The target is a cadherin domain of human Protocadherin Fat 4.

Target sequence: PTDMLDLTVEENIGDGSKIMQLTAMDADEGANALVTYTIISGADDSFRIDPESGDLIATRRLDRERRSKYSLLVRADDGLQSSDMRINITVSDVNDHTPKF

Starting nanobody, numbered sequentially rather than by an antibody scheme: QVQLVESGGGLVRPGGSLRLSCAASGSISSNYNMGWYRQAPGKQRELVARIFRSGFLAYADSVKGRFTISRDNAKNAVYLQMNSLKPEDTAVYYCNATNNGYGYEIYWGQGTQVTVSS

Co-folded model of the target and the binder:
């Protein structure tokens, strides 16, 4: 099964905001192996991933009333193998002091 | 039943380092994904770092380059090396374990306090 990461991002995060970095460790070939990252599906023009660094970046201001949940399928490819990760993003209210679990 | 126990938290000056440990007990396998989340007063719990059984690592942008997650599958443990600590890193840090098999499982520890202050 595909690995999943669940995360929450506050609404009003702006265009260009960095959210997280995803990295895939190359096995026995060492740390210098090149890995290319792509979003296969689910971005809805709201996210991109830097193909070299794995930085996940918002490409528009996130607005909970427009869309509160995203499910991104991200692929890491080292030229020999590829691995997929599903990143589930929930957009939350700004200044919400209610605890979330 | 899986239980997660965090340790290694404490008070440290800015620029210092801490190493958090999370030991898993009970019926756990190397197929669990593990990681760290944190929650500061008045804020939502946020991702810090995760290490996946597939070899993926995930880091929050705010900690990349400063924190390193690792695991020891023989000990069913995960670690978070925290370097160059800042006051903004002050929070309760929670260990998390998930298994994305047929009956998606999620477990949380009770947390360990990290305080970064002069």
């Amino acid at each position: 099964p595909t690995d999943m990461l669940d995360l929450t991002v506050e609404e009003n995060i702006g265009d260009g905001s960095k959210i997280m970095q995803l990295t895939a460790m190359d096995a026995d070939e060492g740390a210098n192996a090149l890995v290319t990252y792509t979003i296969i599906s689910g971005a809805d023009d709201s996210f991109r991933i830097d193909p070299e660094s794995g930085d996940l970046i918002a490409t528009r201001r996130l607005d909970r009333e427009r869309r509160s949940k995203y499910s991104l399928l991200v692929r890491a490819d080292d030229g020999l193998q590829s691995s997929d990760m599903r990143i589930n993003i929930t957009v939350s209210d700004v200044n919400d002091h209610t605890p979330k679990f | 039943q899986v239980q997660l126990v965090e340790s290694g938290g404490g008070l440290v000056r800015p620029g210092g380092s801490l190493r958090l440990s999370c030991a898993a007990s009970g019926s756990i396998s190397s197929n669990y994904n593990m990681g760290w989340y944190r929650q500061a007063p008045g804020k939502q719990r946020e991702l810090v770092a995760r290490i996946f059984r597939s070899g993926f690592l995930a880091y929050a942008d705010s900690v990349k380059g400063r924190f390193t997650i690792s695991r020891d599958n023989a000990k069913n443990a995960v670690y978070l090396q925290m370097n160059s600590l800042k006051p903004e890193d002050t929070a309760v840090y929670y260990c998390n374990a998930t298994n994305n098999g047929y009956g998606y499982e999620i477990y949380w520890g009770q947390g360990t306090q990290v305080t970064v202050s002069s």

All structures and binding effects described here are computed, not measured.

## Step 1: Positions 52 and 57

The first step makes two swaps in the binder's CDR2, Phe52→Lys and Leu57→Val. Phe52 rests against the target's Asp3, Met4, Leu5 and Met85. Leu57 touches target Met25 and forms a backbone hydrogen bond with target Thr23.

The variant is a far poorer predicted binder, with no reliable placement on the target, so the starting design remains the running best. A charged lysine probably suits the largely nonpolar patch badly, although the shorter valine may contribute.

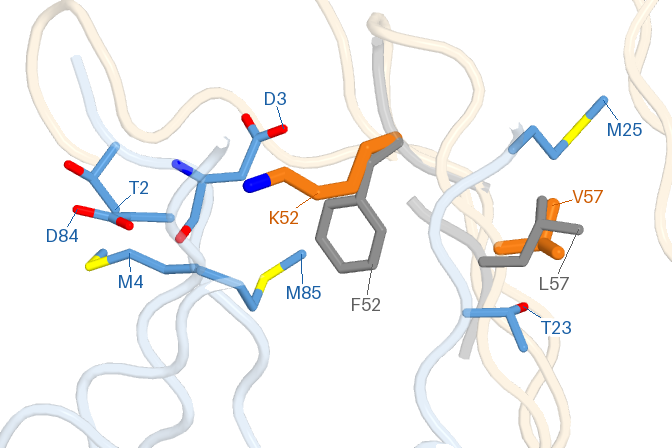
Phe52→Lys and Leu57→Val laid onto the earlier pose near target Asp3, Met4, Thr23, Met25 and Met85, with old side chains gray, new ones orange and target residues blue. Each close-up shows one of several predicted models, with close polar atoms joined by dashes; only those that persist from model to model count as bonds in the text.

## Step 2: Position 59

The only swap is Tyr59→Ala, in CDR2, where the backbone hydrogen-bonds to that of target Gln21.

This design is expected to be a stronger binder and becomes the running best. Alanine keeps the same bond, which needs no particular side chain. The tyrosine ring appears dispensable, but the contacts do not explain why removing it helps.

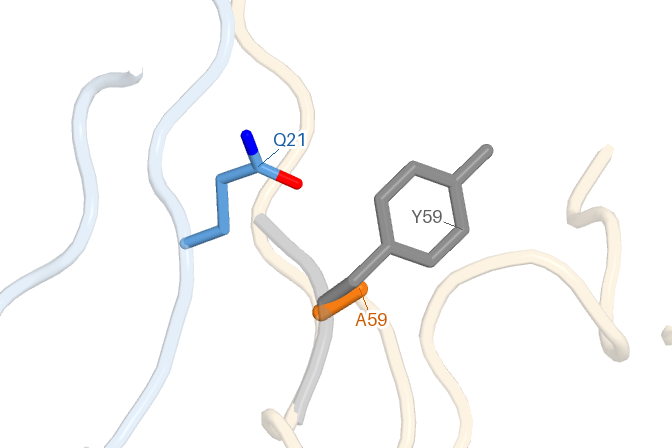
Tyr59→Ala beside target Gln21.

## Step 3: Positions 52 and 100

Phe52→Trp enlarges the ring that lies against target Leu5 and Met85. It is paired with Asn100→Thr in CDR3, where the asparagine only grazes target Thr2, Asp3 and Met4.

Together they are predicted to be severely damaging, and no dependable complex emerges. Tryptophan may be too bulky for the site, but the pair cannot show which swap is responsible.

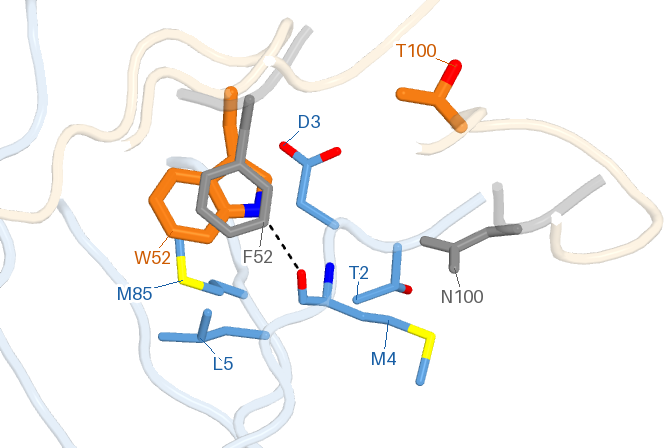
Phe52→Trp and Asn100→Thr with target Thr2, Asp3, Met4, Leu5 and Met85.

## Step 4: Positions 55 and 100

Here Gly55→Ser accompanies Asn100→Arg. Gly55, in CDR2, pairs its backbone with that of target Met25, while Asn100 sits lightly against the target's N-terminal segment.

The result is expected to be a much weaker binder, and its position on the target is uncertain. Serine could alter the CDR2 turn, or the long arginine could crowd the target's N-terminus.

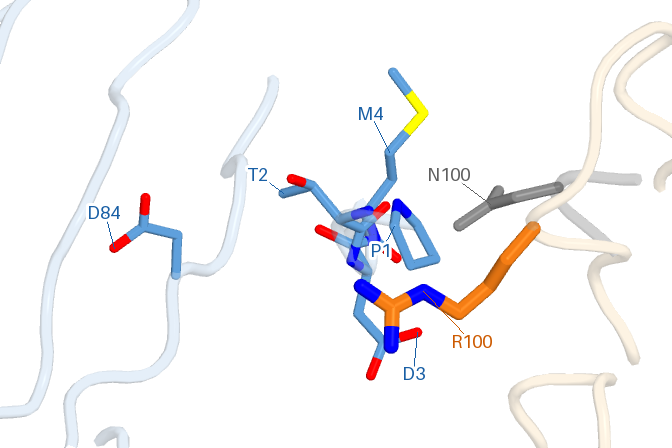
Asn100→Arg laid onto the earlier pose near target Pro1, Thr2, Asp3 and Met4.

## Step 5: Positions 54, 55 and 59

Three CDR2 swaps come together: Ser54→Val, Gly55→Arg and Ala59→His. Ser54 hydrogen-bonds to target Asp3, and Gly55 and Ala59 make backbone bonds with target Met25 and Gln21, respectively.

This is a poorer predicted binder, and it is set aside. Arg55 and His59 preserve the backbone bonds without adding steady side-chain contacts. Val54 has no consistent partner, and the binder's Phe56 loses touch with target Asp84. The likely problem in this design is that contacts are given up with nothing gained in return.

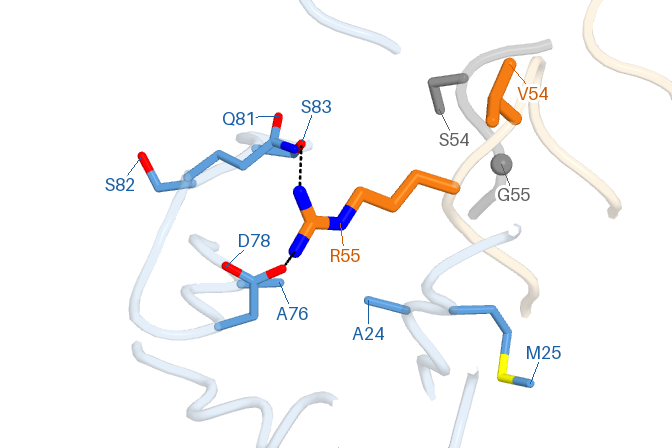
Gly55→Arg and Ser54→Val near target Ala24, Met25, Ala76, Asp78 and Ser83.

## Step 6: Positions 52, 56 and 104

The swaps are Phe52→Asp, Phe56→Tyr and Tyr104→Phe. Phe52 covers target Leu5 and Met85, and Phe56, also in CDR2, nestles among target Leu22, Ala24, Ala76, Ser83, Asp84 and Met85. Tyr104, in CDR3, leans on target Met4.

The set is predicted to be highly damaging, leaving no credible binding arrangement. Asp52 is a plausible culprit, since it removes a ring and brings negative charge near target Asp3. The hydroxyl added at 56 and the one removed at 104 cannot be judged separately.

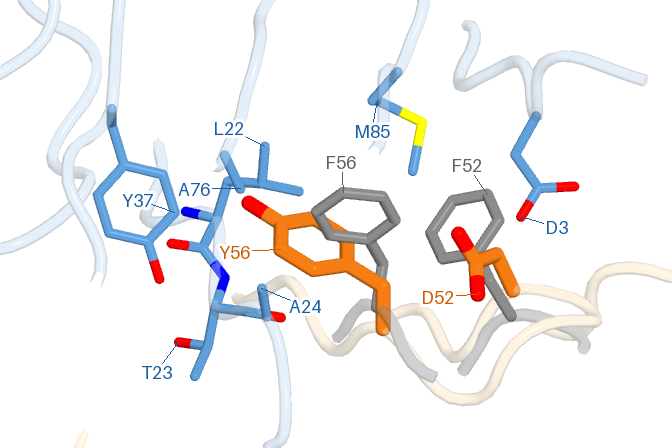
Phe56→Tyr and Phe52→Asp laid onto the earlier pose among target Asp3, Leu22, Ala24, Tyr37, Ala76 and Met85.

## Step 7: Positions 56, 59 and 104

This step combines Phe56→Gln, Ala59→Phe and Tyr104→Arg. The old residues supply, in order, the ring beside target Ala76 and Met85, the backbone bond to target Gln21 and a contact with target Met4.

The combination is a much poorer predicted binder and cannot be placed with confidence. A polar, flexible glutamine would replace the ring poorly on a hydrophobic surface, though the other swaps may share the blame.

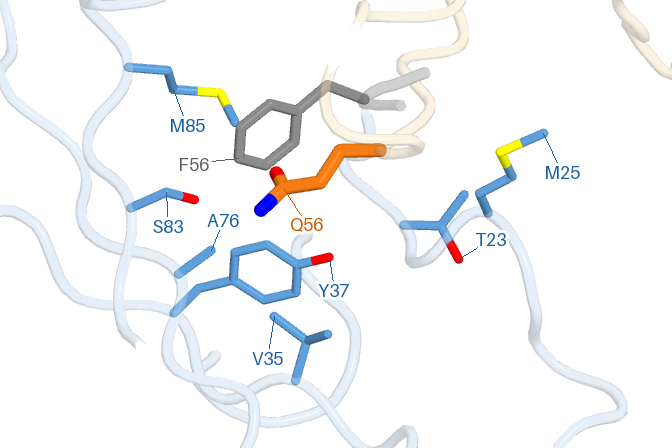
Phe56→Gln near target Thr23, Val35, Tyr37, Ala76, Ser83 and Met85.

## Step 8: Position 55

Gly55→Arg is now made alone, at the residue whose backbone bonds to target Met25.

The variant is expected to be a far weaker binder, with no trustworthy bound structure. Arginine is therefore unfavorable by itself in this background. Since the same swap kept its backbone bond in step 5, its effect seems to depend on the residues around it.

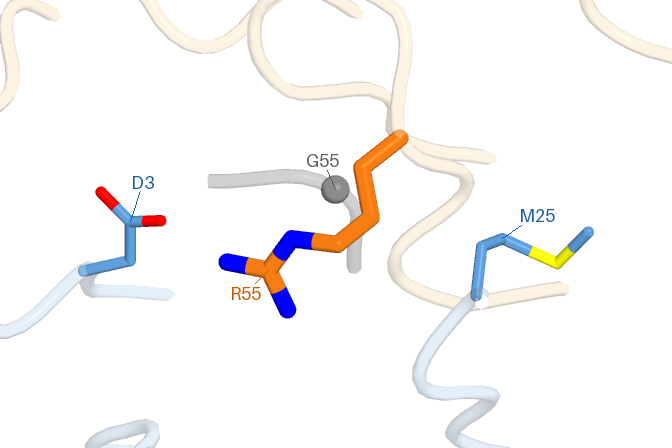
Gly55→Arg laid onto the earlier pose beside target Asp3 and Met25.

## Step 9: Positions 56, 58 and 104

Phe56→Leu is joined by Ala58→Leu and Tyr104→Asn. Phe56 occupies the patch around target Ala24 and Met85, and Tyr104 meets target Met4. Ala58, in CDR2, just brushes target Leu5, Met20, Gln21 and Leu22.

These swaps are predicted to be very damaging, and the binding geometry is unresolved. Leucine may cover too little surface at 56 while taking up too much room at 58. The share of Asn104 is unknown.

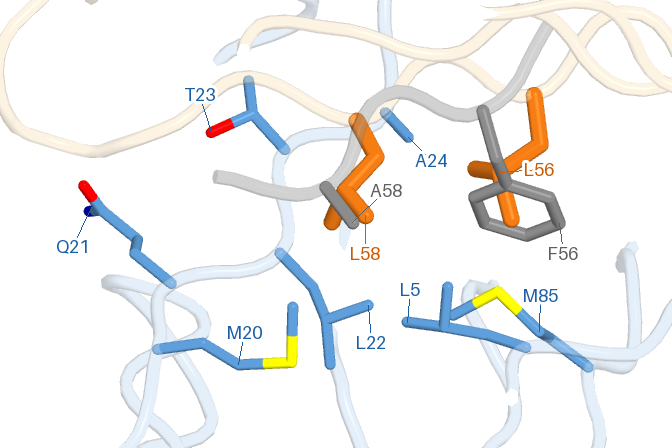
Phe56→Leu and Ala58→Leu with target Leu5, Met20, Leu22, Ala24 and Met85.

## Step 10: Position 100

Asn100→Thr appears on its own, changing a residue in only faint contact with target Thr2, Asp3 and Met4.

It yields a far poorer predicted binder with no settled position on the target. Such light contacts do not account for the loss; perhaps asparagine supports the shape of CDR3. This swap could also explain step 3, which leaves the effect of Trp52 open.

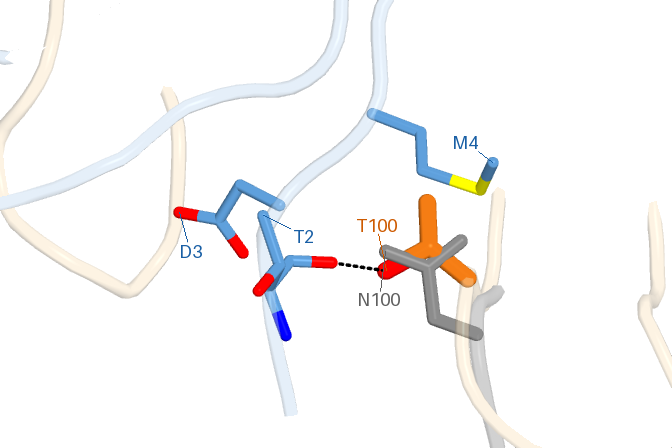
Asn100→Thr beside target Thr2, Asp3 and Met4.

## Step 11: Positions 56, 59 and 100

The swaps are Phe56→Ser, Ala59→Tyr and Asn100→Thr. They affect the ring against target Leu22 and Ala76, the residue backbone-bonded to target Gln21, and the asparagine near target Asp3.

The design is expected to be a much weaker binder, and the modelled complex is unreliable. Serine would leave the hydrophobic patch largely uncovered. However, Thr100 is already unfavorable alone and Tyr59 reverses step 2, so little can be concluded about Ser56.

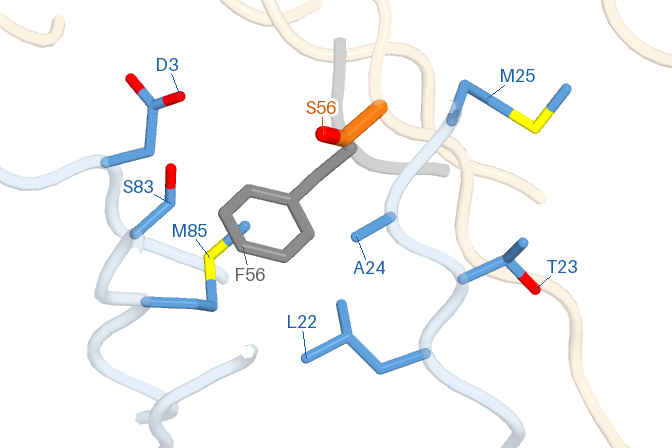
Phe56→Ser laid onto the earlier pose near target Leu22, Thr23, Ala24, Ser83 and Met85.

## Step 12: Position 100

Asn100→Met puts a longer, nonpolar side chain where asparagine skims target Thr2, Asp3 and Met4.

The swap is predicted to be strongly damaging, with no convincing fit to the target. As both threonine and methionine fare badly alone, the position may need the particular shape and hydrogen bonding of asparagine's short amide.

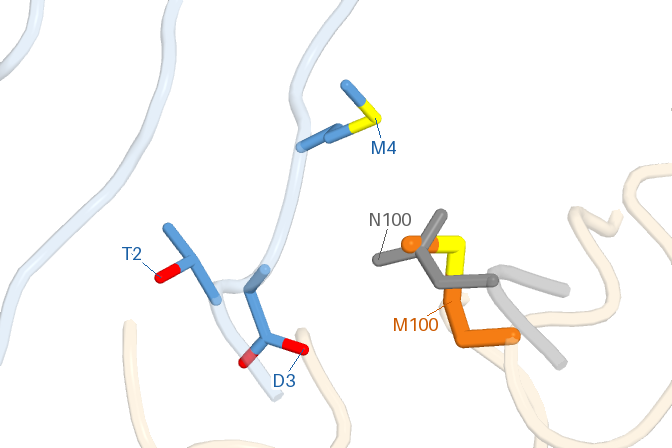
Asn100→Met laid onto the earlier pose beside target Thr2, Asp3 and Met4.

## Step 13: Position 54

Ser54→Asn replaces the small residue that hydrogen-bonds to target Asp3 with a larger polar one.

This variant is a much poorer predicted binder, and how it would dock is unclear. Being able to donate a hydrogen bond is evidently not enough. The amide may reach too far to fit beside the aspartate.

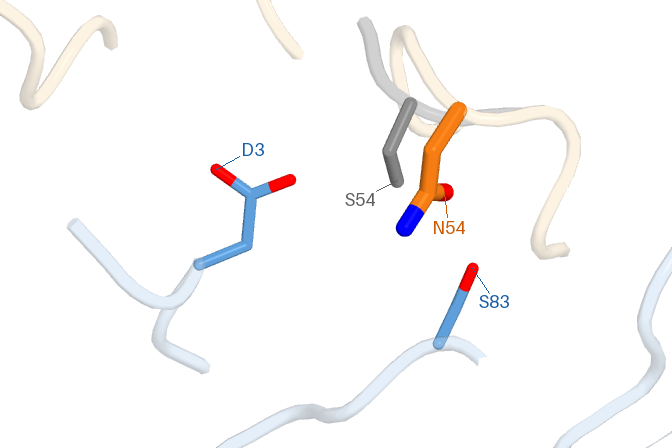
Ser54→Asn near target Asp3 and Ser83.

## Step 14: Positions 50, 52 and 59

Arg50→Ile, Phe52→Lys and Ala59→Tyr all fall in CDR2. Arg50 and Phe52 both press against target Leu5, and Ala59 holds the backbone bond to target Gln21.

A far weaker binder is expected, again without a well-defined complex. As in step 1, lysine in place of the ring is a likely cause, but neither it nor Ile50 is tested in isolation.

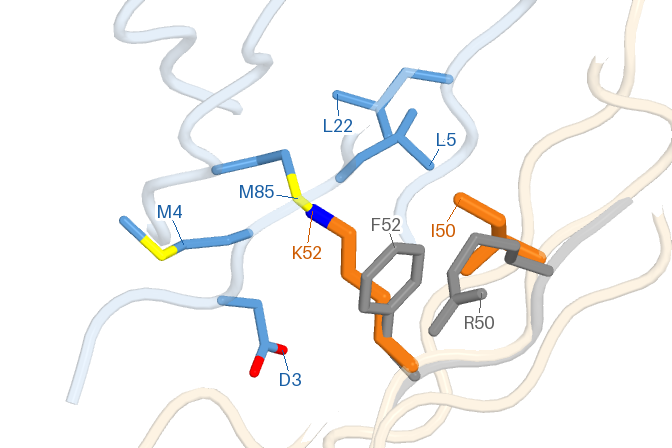
Phe52→Lys and Arg50→Ile laid onto the earlier pose near target Asp3, Met4, Leu5, Leu22 and Met85.

## Step 15: Positions 54, 55 and 56

Three neighbors change through Ser54→Leu, Gly55→Ser and Phe56→Leu. The old residues bond to target Asp3, pair with the backbone of target Met25 and fill the patch by target Ala76, respectively.

The trio is predicted to be severely damaging, and no reliable docking is found. Losing the serine hydroxyl and the aromatic ring together may leave the loop with too little grip.

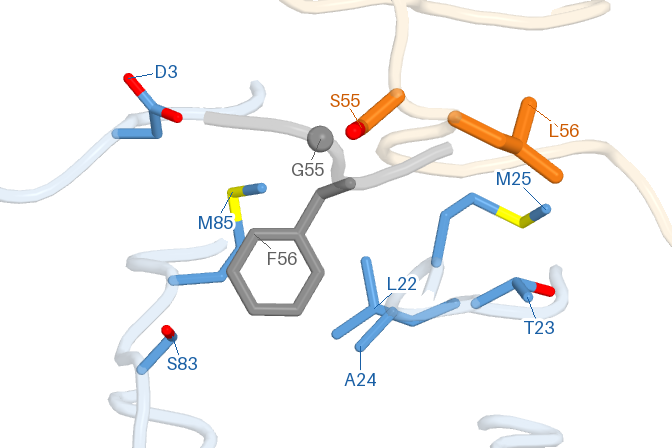
Phe56→Leu and Gly55→Ser laid onto the earlier pose near target Asp3, Leu22, Ala24, Met25, Ser83 and Met85.

## Step 16: Positions 50, 55 and 59

This step combines Arg50→Tyr, Gly55→Arg and Ala59→His. Arg50 lies against target Leu5, while Gly55 and Ala59 bond through their backbones to target Met25 and Gln21.

The design is a far better predicted binder, and all three swaps enter the running best. Tyr50 stays on target Leu5, and both backbone bonds survive. Arg55 now rests against target Ala24 and Met25, forms a salt bridge with target Asp78, and hydrogen-bonds to target Ser83 and the backbone of target Ala76.

An aromatic ring plausibly suits a leucine better than a charged side chain does, and Arg55 finds acidic and polar partners. Yet Arg55 is damaging alone, and the poorer design of step 5 also has both Arg55 and His59. That design has Arg50 and Val54, against Tyr50 and Ser54 here, so the credit belongs to the combination.

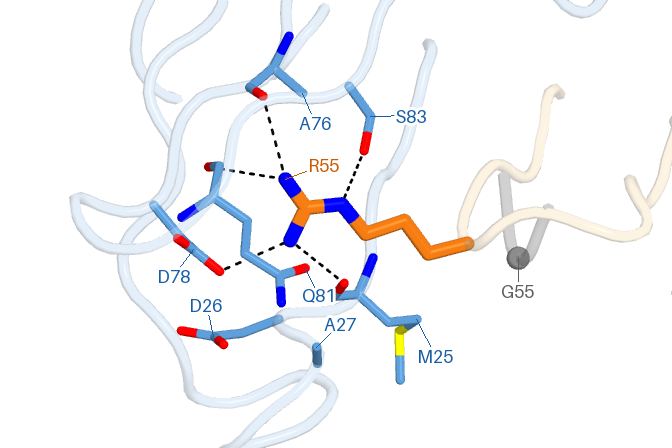
Gly55→Arg among target Met25, Asp26, Ala76, Asp78 and Ser83.

## Step 17: Positions 54 and 104

Ser54→Val is paired with Tyr104→Arg. In the running best, Ser54 hydrogen-bonds to target Asp3 and Tyr104 to target Asp6.

The pair is predicted to be advantageous and is carried forward. Val54 bonds to target Asp3 through its backbone and lies against target Ser83 and Met85. Arg104 touches target Met4 and makes a salt bridge with target Asp6. Elsewhere, the binder's Asn33, Tyr37 and Gln44 gain contact with target Asp3, Asp6 and Asp96, respectively. Arg55 loses touch with target Ala24, and Phe56 with target Leu22 and Asp84.

Charge pairing and added nonpolar contact probably outweigh these losses, though the two swaps cannot be separated. Both appeared earlier in poorer designs, a reminder that a swap's companions matter.

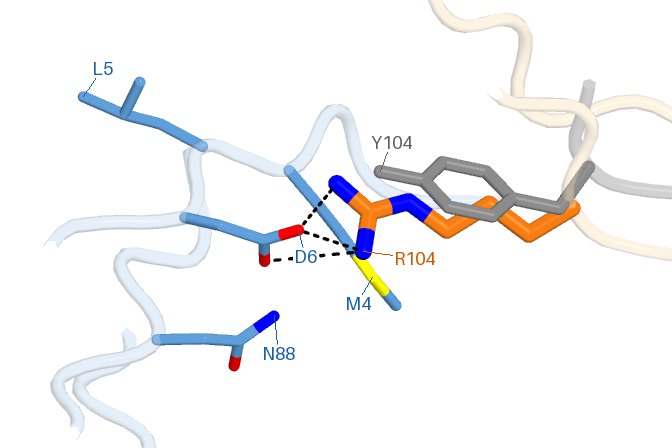
Tyr104→Arg with target Met4, Leu5, Asp6 and Asn88.

## Step 18: Position 57

Leu57→Gln changes the residue that touches target Met25 and pairs its backbone with target Thr23.

The swap is predicted to be tolerated, with about the same result as the running best, and is not kept. Gln57 preserves both interactions. The binder's Phe56 regains target Leu22, and Asn33 trades its nonpolar contact with target Asp3 for a hydrogen bond, while Gln44 and Leu47 lose contact with target Asp96 and Leu7, respectively. Position 57 seems to work mainly through its backbone, with glutamine long enough to reach the methionine.

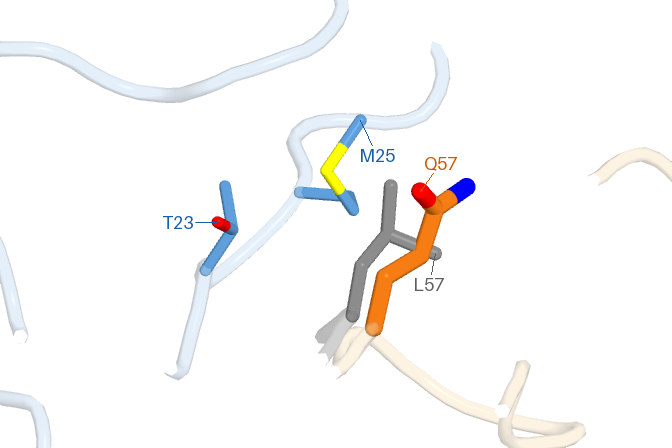
Leu57→Gln beside target Thr23 and Met25.

## What the target wants

The best design overall comes from step 17 and carries Arg50→Tyr, Ser54→Val, Gly55→Arg, Tyr59→His and Tyr104→Arg. It is a far better predicted binder than the start, with a confidently modelled interface.

Final sequence: QVQLVESGGGLVRPGGSLRLSCAASGSISSNYNMGWYRQAPGKQRELVAYIFRVRFLAHADSVKGRFTISRDNAKNAVYLQMNSLKPEDTAVYYCNATNNGYGREIYWGQGTQVTVSS

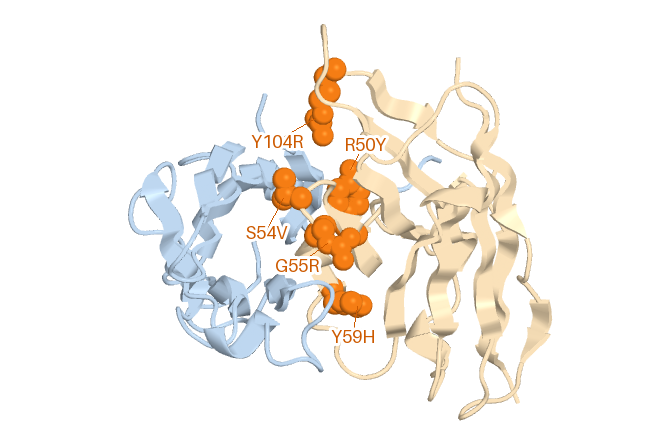
The final complex, with the target pale blue, the binder pale orange and side chains that differ from the start as orange spheres.

The predictions favor a CDR2 that runs along the target's strand, with binder positions 55, 57 and 59 bonding to the backbones of target Met25, Thr23 and Gln21. Side chains have some freedom here: leucine or glutamine serves at 57, and alanine or histidine at 59.

Beside that strand they favor a hydrophobic center. Tyr50 and Phe52 cover target Leu5, while Phe52, Val54 and Phe56 gather around target Met85, with Phe56 also reaching target Val35, Tyr37 and Ala76. Every design that replaces either phenylalanine is a much poorer predicted binder, although each includes other swaps.

Around the center, positive side chains meet the target's aspartates: Arg53 pairs with Asp3, Arg104 with Asp6 and Lys64 with Asp55. Arg55 reaches target Asp26 in the final model but Asp78 in step 16, so its exact partner is less certain. Asn100, which finally hydrogen-bonds to target Asp3 and the backbone of target Thr2, is best retained.

The predictions argue against disturbing the two phenylalanines, replacing Asn100, placing asparagine at 54, or adding Arg55 without the neighbors that accompany it in the favored designs.